The surface covered by the binder comprised the N-terminal strand and neighbouring helices of an archaeal RelE/ParE family toxin from a type II toxin-antitoxin system. The binder was a nanobody, with residues numbered sequentially along each chain.

Target sequence: MYKVVFTAKARKQLVELPRPVAKRIVEKVEELAMDPFSQDIKKLAGMAFYRLRVGDYRIIFDMKNDELLVLIIKVGHRKEIYK

Starting nanobody: EVQLVESGGGLVQPGGSLRLSCAASGRTDSINLMAWYRQAPGKGRELVAGILLKFIPKYADSVKGRFTISRDNAKNTLYLQMNSLRPEDTAVYYCVAGNNLVISFPHITESDFDYWGQGTLVTVSS

Predicted starting complex, target first:
Amino acid sequence: MYKVVFTAKARKQLVELPRPVAKRIVEKVEELAMDPFSQDIKKLAGMAFYRLRVGDYRIIFDMKNDELLVLIIKVGHRKEIYK
Amino acid sequence: EVQLVESGGGLVQPGGSLRLSCAASGRTDSINLMAWYRQAPGKGRELVAGILLKFIPKYADSVKGRFTISRDNAKNTLYLQMNSLRPEDTAVYYCVAGNNLVISFPHITESDFDYWGQGTLVTVSS
């Protein structure tokens, strides 16, 4: 099971979301930590990062397998996250 | 930089209730993780409950359904309402706070917390 850490930017983005949405994202990130490869993830082309899809929202993260660490880089709506 | 002051500990009979308080002061705007640890006599510290993102409570299995953690963000005060207390809940309870946000509660360790209170003793005995 991976340890999940949010960057300061990702934390700020998450707390700005409606609380029910933020709670659902946290639940999905906990599921990601238990089994990343069973989740709706995608490696982003040309980047070292992955994307987890949660409804209309996207979570951009780095996965450090040798440290068993998931680092959440940013969180946002699918229309804005890639800008 | 951040000071944590606990209160509310005491002696209570089995089945009783206590409410612990932890007032945070200083540079608290960067505090993302607050929690309660406890240390029973002759044992190591264990994580009891935490608040993630200032509003998401998490609990150790041993206290689920009996304890309620909450945070007053305007007052920077963390609370632990302890109901249905048992002798095994006897411990020094520590308020802790950290800057990093660790979401996977089972993986939270003492090193995730930069600030520790002095502890407040809770004794559950007949």

Every structure and effect on binding was computed rather than measured. Initially, the nanobody's CDR3 loop paired with the target strand through backbone hydrogen bonds, CDR2 lay against the helical surface, and CDR1 reached target Arg11. Each candidate was made from, and compared with, the best design so far, termed the template.

The first candidate combined N32S, S104T and H107A. Binder Asn32 had rested against target Arg11, Ser104 had hydrogen-bonded to the backbone of target Val4, and His107 had bonded to that of Met1 while touching Lys3. The modelled interface improved, and this became the template. Ser32 now hydrogen-bonded to Arg11, Thr104 kept its bond and added packing against Val4, and Ala107 retained only the Lys3 contact. Threonine's extra methyl group may have helped, although no replacement was tested alone.

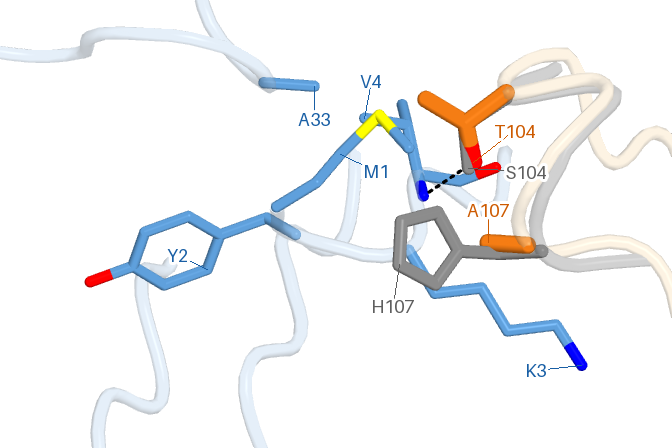
S104T and H107A beside target Met1 to Val4, with old side chains gray, new ones orange and target residues blue. The close-ups each come from a single predicted structure, whose polar contacts are dashed; the text follows the consensus of the predictions, so the two can differ.

V102K and T109Y altered two CDR3 residues near target Lys3, which the valine contacted and the threonine only grazed. The candidate was predicted to bind worse and could not be placed reliably. Repulsion between the new lysine and Lys3 was one possible cause.

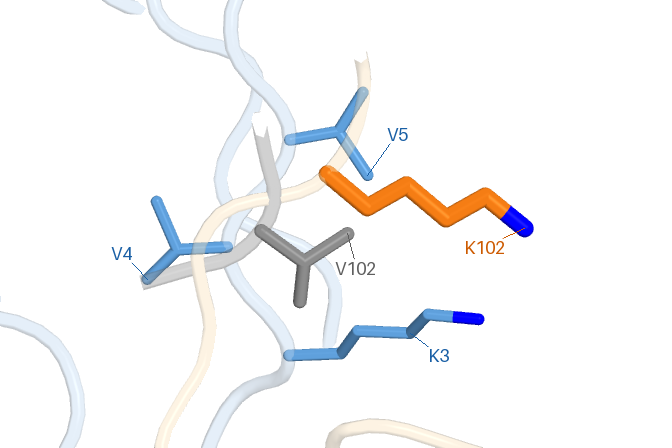
V102K beside target Lys3, Val4 and Val5.

In CDR2, L52F enlarged a residue that brushed target Val26, while F55L removed a ring lying against target Arg19. The modelled interface deteriorated, leaving no dependable arrangement from which to tell whether added bulk or the lost ring mattered.

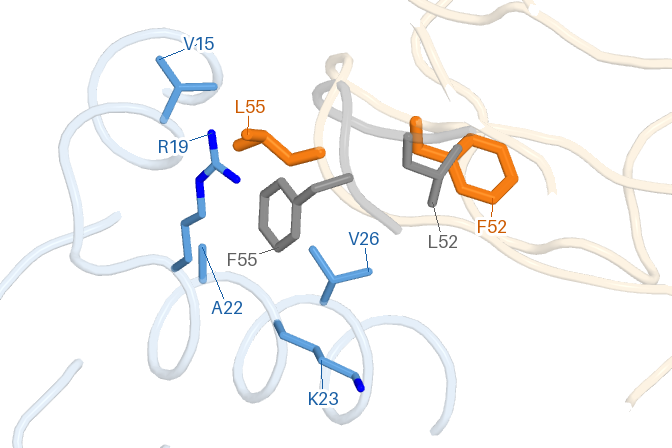
F55L and L52F near target Arg19 and Val26.

K58Y replaced the lysine that formed a salt bridge with target Glu30, and A107W the alanine touching target Lys3. Predicted binding was worse, and the binder's position was uncertain. Tyrosine could not supply the charge for that bridge, which plausibly contributed.

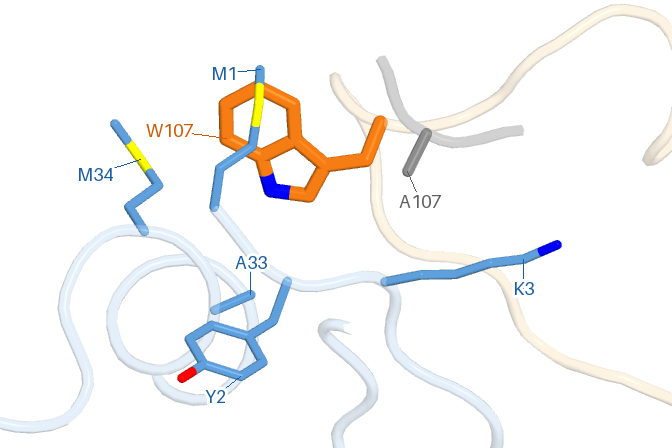
A107W near target Met1, Tyr2 and Lys3.

The next candidate paired F55Y, at the contact with target Arg19, with P106G, at the contact with target Met1. It was predicted to bind worse. Tyr55 still met Arg19, but Gly106 had no stable partner, and binder Ser32 and Ile103 lost their respective links to target Arg11 and Val4. Exchanging rigid proline for glycine may have loosened CDR3.

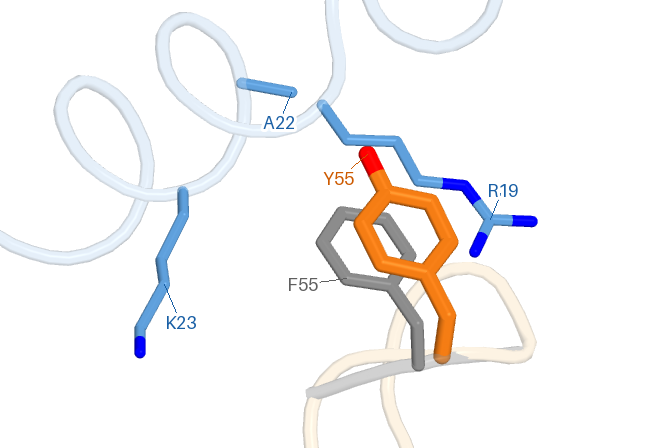
F55Y beside target Arg19, Ala22 and Lys23.

L52Y and D112Y put tyrosines in place of a leucine skimming target Val26 and an aspartate salt-bridged to target Lys3. The modelled interface deteriorated. No trustworthy complex emerged, although removing the charge opposite Lys3 was a likely cost.

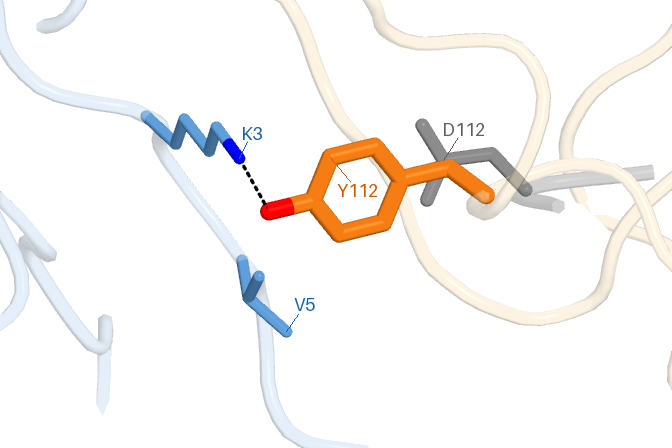
D112Y near target Lys3 and Val5.

S32D and F55W changed the serine hydrogen-bonded to target Arg11 and the phenylalanine against target Arg19. Predicted binding was essentially unchanged, so the template was kept. Asp32 formed a salt bridge with Arg11, and Trp55 spanned target Arg19 and Lys23. These additions brought no net benefit, perhaps because exposed charged side chains were already well served by water.

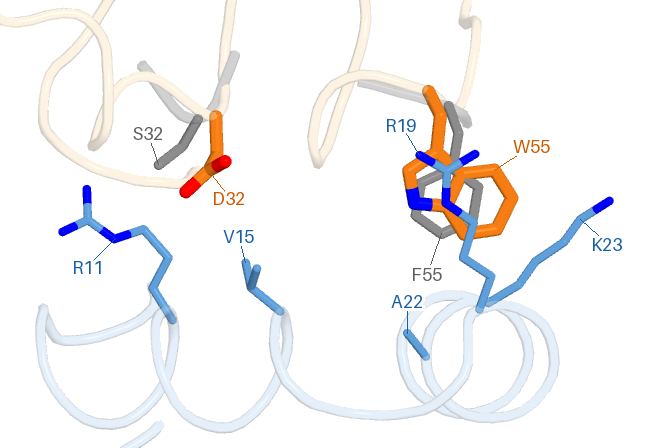
F55W and S32D with target Arg11, Arg19 and Lys23.

V102I, I103R and A107Q were introduced together. Binder Val102 and Ala107 had touched target Lys3, while Ile103 had paired with the backbone of target Val4 and nestled among Val4, Phe6, Val26 and Val29. This candidate was predicted to bind worse. The binder shifted, Arg103 lay near the like charge of Lys3, and Ile102 took over the backbone pairing with Phe6 from binder Leu101. Gln107 gained hydrogen bonds to the target backbone, but the hydrophobic patch probably could not accommodate arginine.

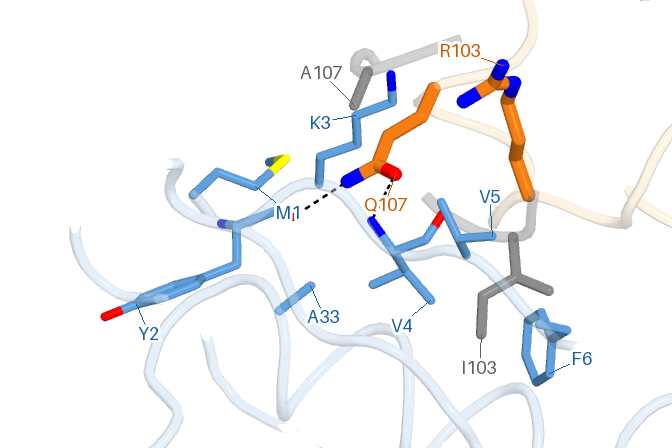
I103R and A107Q along target Met1 to Phe6.

S30G, V102I and D112G affected, respectively, a marginal contact with target Arg11, packing against target Lys3 and the salt bridge to that lysine. Predicted binding worsened, with no reliable placement. The missing aspartate was again a possible cause, as was the flexibility of the glycines.

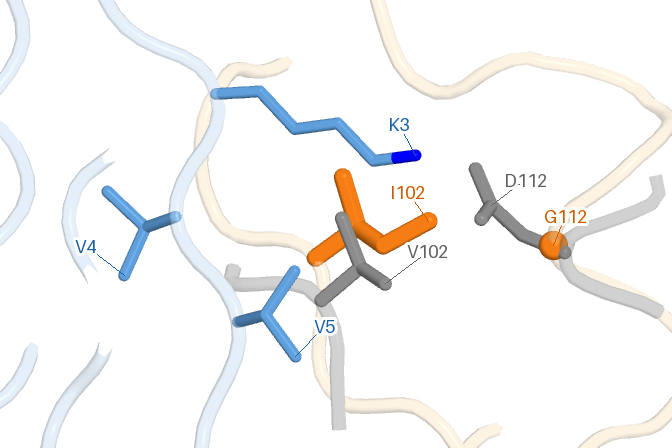
V102I and D112G near target Lys3 and Val5.

V102I was then combined with I103V, exchanging the binder's valine against target Lys3 and its isoleucine in the hydrophobic patch. The modelled interface improved, and both replacements were carried forward. Ile102 reached target Val5 as well as Lys3. Val103 kept the backbone pairing and most of the packing, touching target Glu30 instead of Val29. Binder Leu53 also gained contact with target Val15, and Thr104 bonded to the backbone of target Tyr2, suggesting that the redistributed bulk seated the binder more snugly.

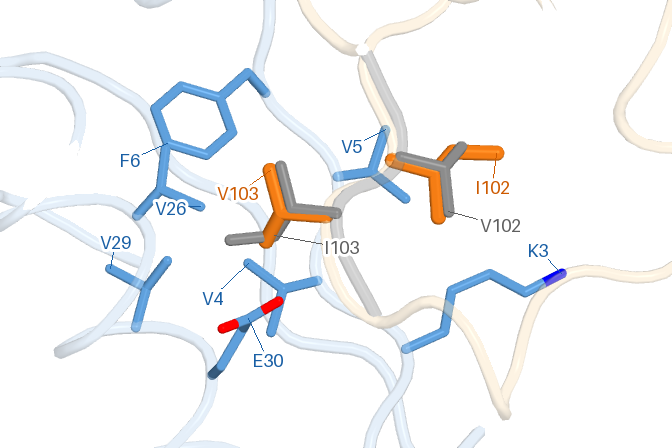
I103V and V102I among target Lys3, Val5, Phe6 and Val26.

S32D and P106L replaced a serine now only grazing target Arg11 and the proline against target Met1. The result was predicted to bind worse. Asp32 formed its salt bridge and Leu106 still met Met1, but binder Lys54 came close to the like-charged Arg11, and the recently gained contacts with target Val15 and Tyr2 disappeared. These changes may have outweighed the bridge.

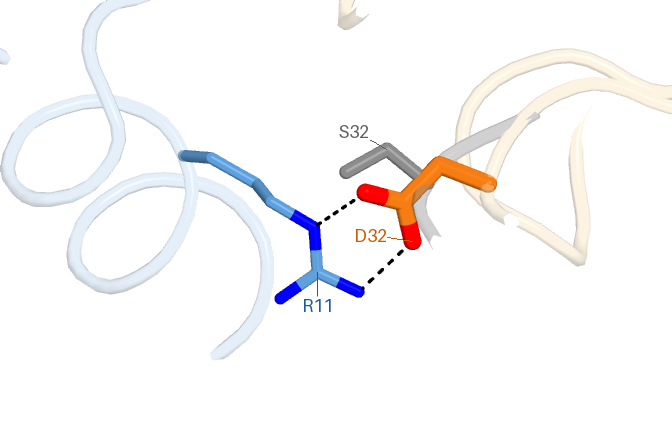
S32D beside target Arg11.

S32N restored asparagine at the edge of target Arg11, while L101E replaced a leucine that paired with the backbone of target Phe6 and lay against Phe6 and Arg11. The modelled interface deteriorated sharply. Asn32 made no lasting contact, Glu101 touched target Val5 instead, and CDR3 lost its hydrogen bonds to target Tyr2, Val4 and Phe6. A charge at this largely nonpolar site probably disrupted the strand pairing.

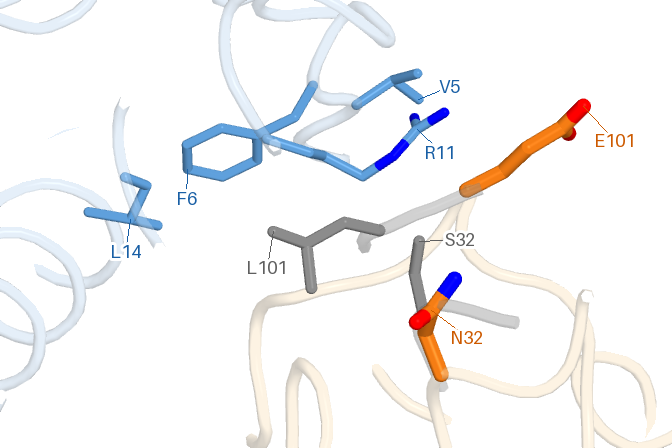
L101E and S32N near target Val5, Phe6 and Arg11.

F55Y, opposite target Arg19, accompanied T104Y, which replaced the threonine bonded to the backbone of target Tyr2 and Val4. Binding was predicted to be worse. Tyr55 kept the Arg19 contact, whereas Tyr104 gave up those bonds and lay against target Ala33 and Met34. Its hydroxyl presumably sat too far out to serve the strand.

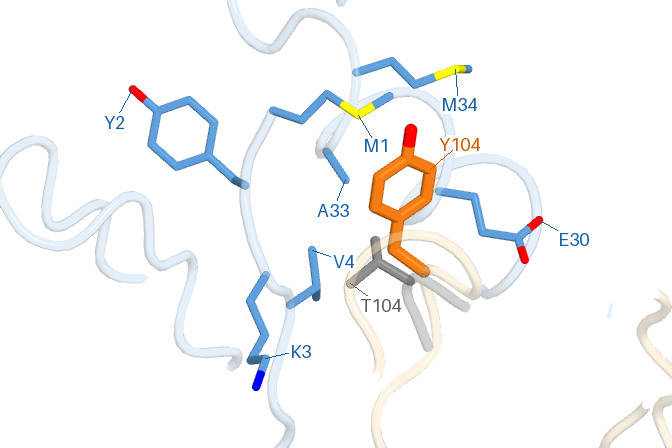
T104Y with target Tyr2, Val4, Ala33 and Met34.

N99R and N100Q changed two CDR3 asparagines, the first without a stable target contact and the second just reaching target Val5. The candidate was predicted to bind better and became the template. Gln100 settled against Val5, plausibly through its greater length, and binder Ser32 gained packing against target Arg11. Arg99 found no steady partner, although an indirect contribution remained possible.

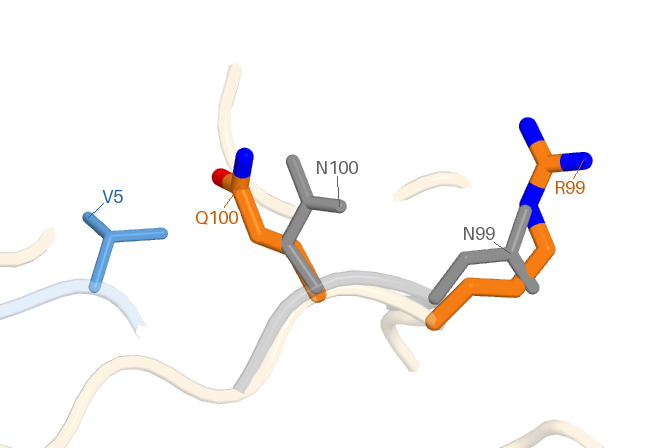
N100Q and N99R with target Val5.

F55W, L101F and I102L altered the residues contacting, respectively, target Arg19, Phe6 with Arg11, and Lys3. The modelled interface deteriorated. Trp55 additionally reached target Lys23, Phe101 extended to target Leu14 and Val15, and Leu102 moved onto Phe6. However, the binder shifted, losing the backbone pairing at position 101 and the CDR1 hydrogen bonds to Arg11. Broader packing apparently did not compensate.

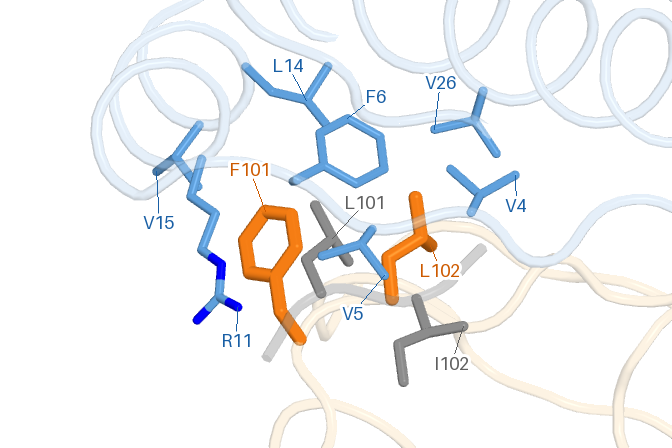
L101F and I102L among target Phe6, Arg11, Leu14 and Val15.

I31W replaced a residue whose backbone bonded to target Arg11, and V103M the valine among target Val4, Phe6 and Val26. Predicted binding was far worse. Trp31 scarcely reached Arg11, and binder Ser32 and Leu101 lost their packing against it. Met103 kept the backbone pairing but traded side-chain contact with Val4 for target Val29. Either larger residue could have disturbed the fit.

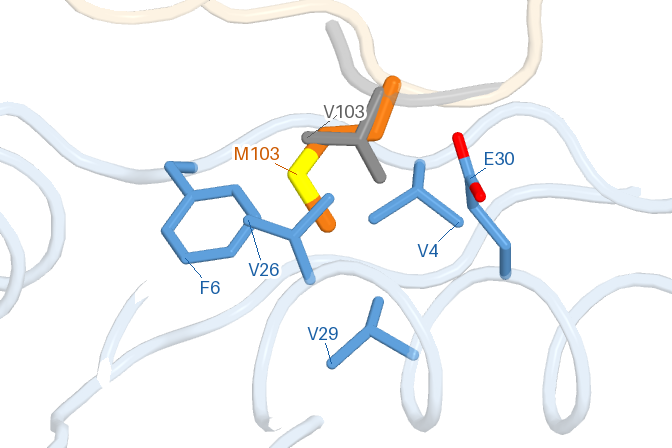
V103M among target Val4, Phe6, Val26 and Val29.

L53Y, F55W and T104Q changed the leucine against target Leu14 and Val15, the ring against target Arg19 and the threonine bonded to the target strand. This candidate was predicted to bind far worse, and its placement was unresolved. Since Trp55 had appeared in a neutral candidate, suspicion fell more on the other replacements.

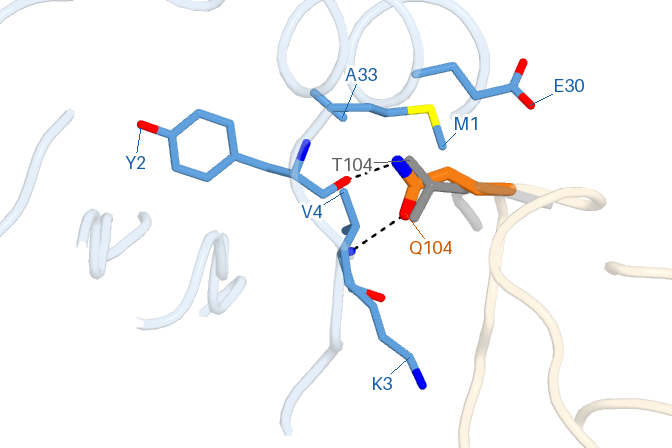
T104Q near target Tyr2, Val4 and Glu30.

L33I in CDR1 and G98S in CDR3 involved residues with no persistent target contact. The modelled interface improved, and both entered the template. Neither new residue engaged the target steadily, and binder Ser32 lost its packing against target Arg11, so the contacts did not explain the gain.

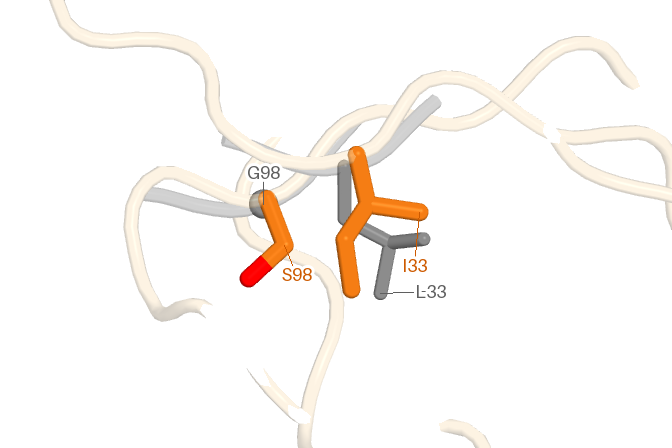
L33I and G98S, with no target residue near enough to be drawn.

F55E placed an acid where phenylalanine had met target Arg19, and V103F a ring where valine had occupied the hydrophobic patch. The modelled interface deteriorated markedly. Glu55 formed a salt bridge with Arg19, and Phe103 kept the valine's contacts while adding target Val29. Yet binder Leu53 and Thr104 lost packing against target Arg11 and Val4, respectively. Crowding at position 103 or loss of the ring at 55 may have been responsible.

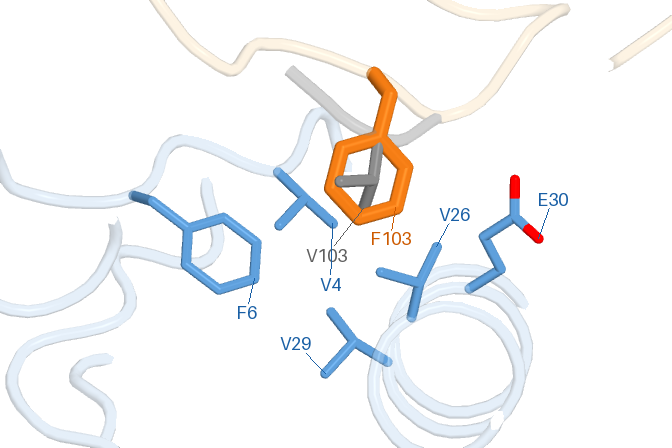
V103F among target Val4, Phe6, Val26, Val29 and Glu30.

The best design overall carried N32S, L33I, G98S, N99R, N100Q, V102I, I103V, S104T and H107A. It was predicted to bind far better than the starting nanobody, with a confidently modelled interface.

Final nanobody: EVQLVESGGGLVQPGGSLRLSCAASGRTDSISIMAWYRQAPGKGRELVAGILLKFIPKYADSVKGRFTISRDNAKNTLYLQMNSLRPEDTAVYYCVASRQLIVTFPAITESDFDYWGQGTLVTVSS

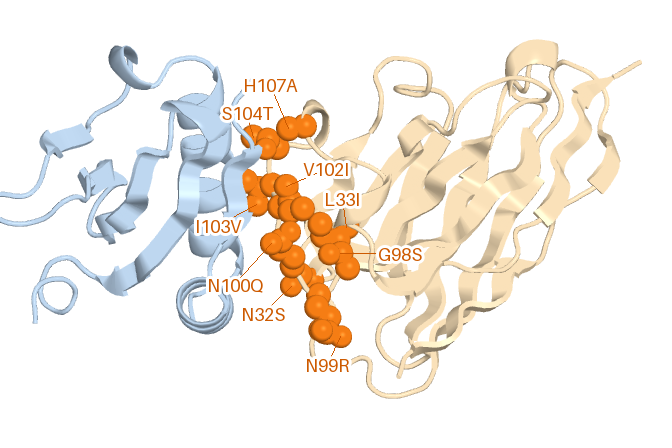
The final complex, with the target pale blue, the binder pale orange and side chains differing from the start as orange spheres.

Taken together, the predictions favoured a CDR3 whose backbone paired with target Phe6 and Val4 through binder positions 101 and 103. Moderately sized aliphatic side chains suited this segment, as in Leu101, Ile102 and Val103, followed by a short hydroxyl-bearing residue at 104 and proline at 106, with Gln100 and Ala107 on the flanks. On the helical surface, the favoured binder kept Leu53 and Ile56 against nonpolar target residues, an aromatic ring at 55 against target Arg19, and Ser32 and the backbone of Ile31 bonded to target Arg11. Binder Lys58 and Asp112 supplied charges complementary to target Glu30 and Lys3.

Because replacements were always combined, individual preferences remained inferences. With that reservation, the predictions disfavoured charged or larger side chains at 101 and 103, long ones at 104, removal of either salt bridge, and new contacts gained at the expense of hydrogen bonds to the target strand.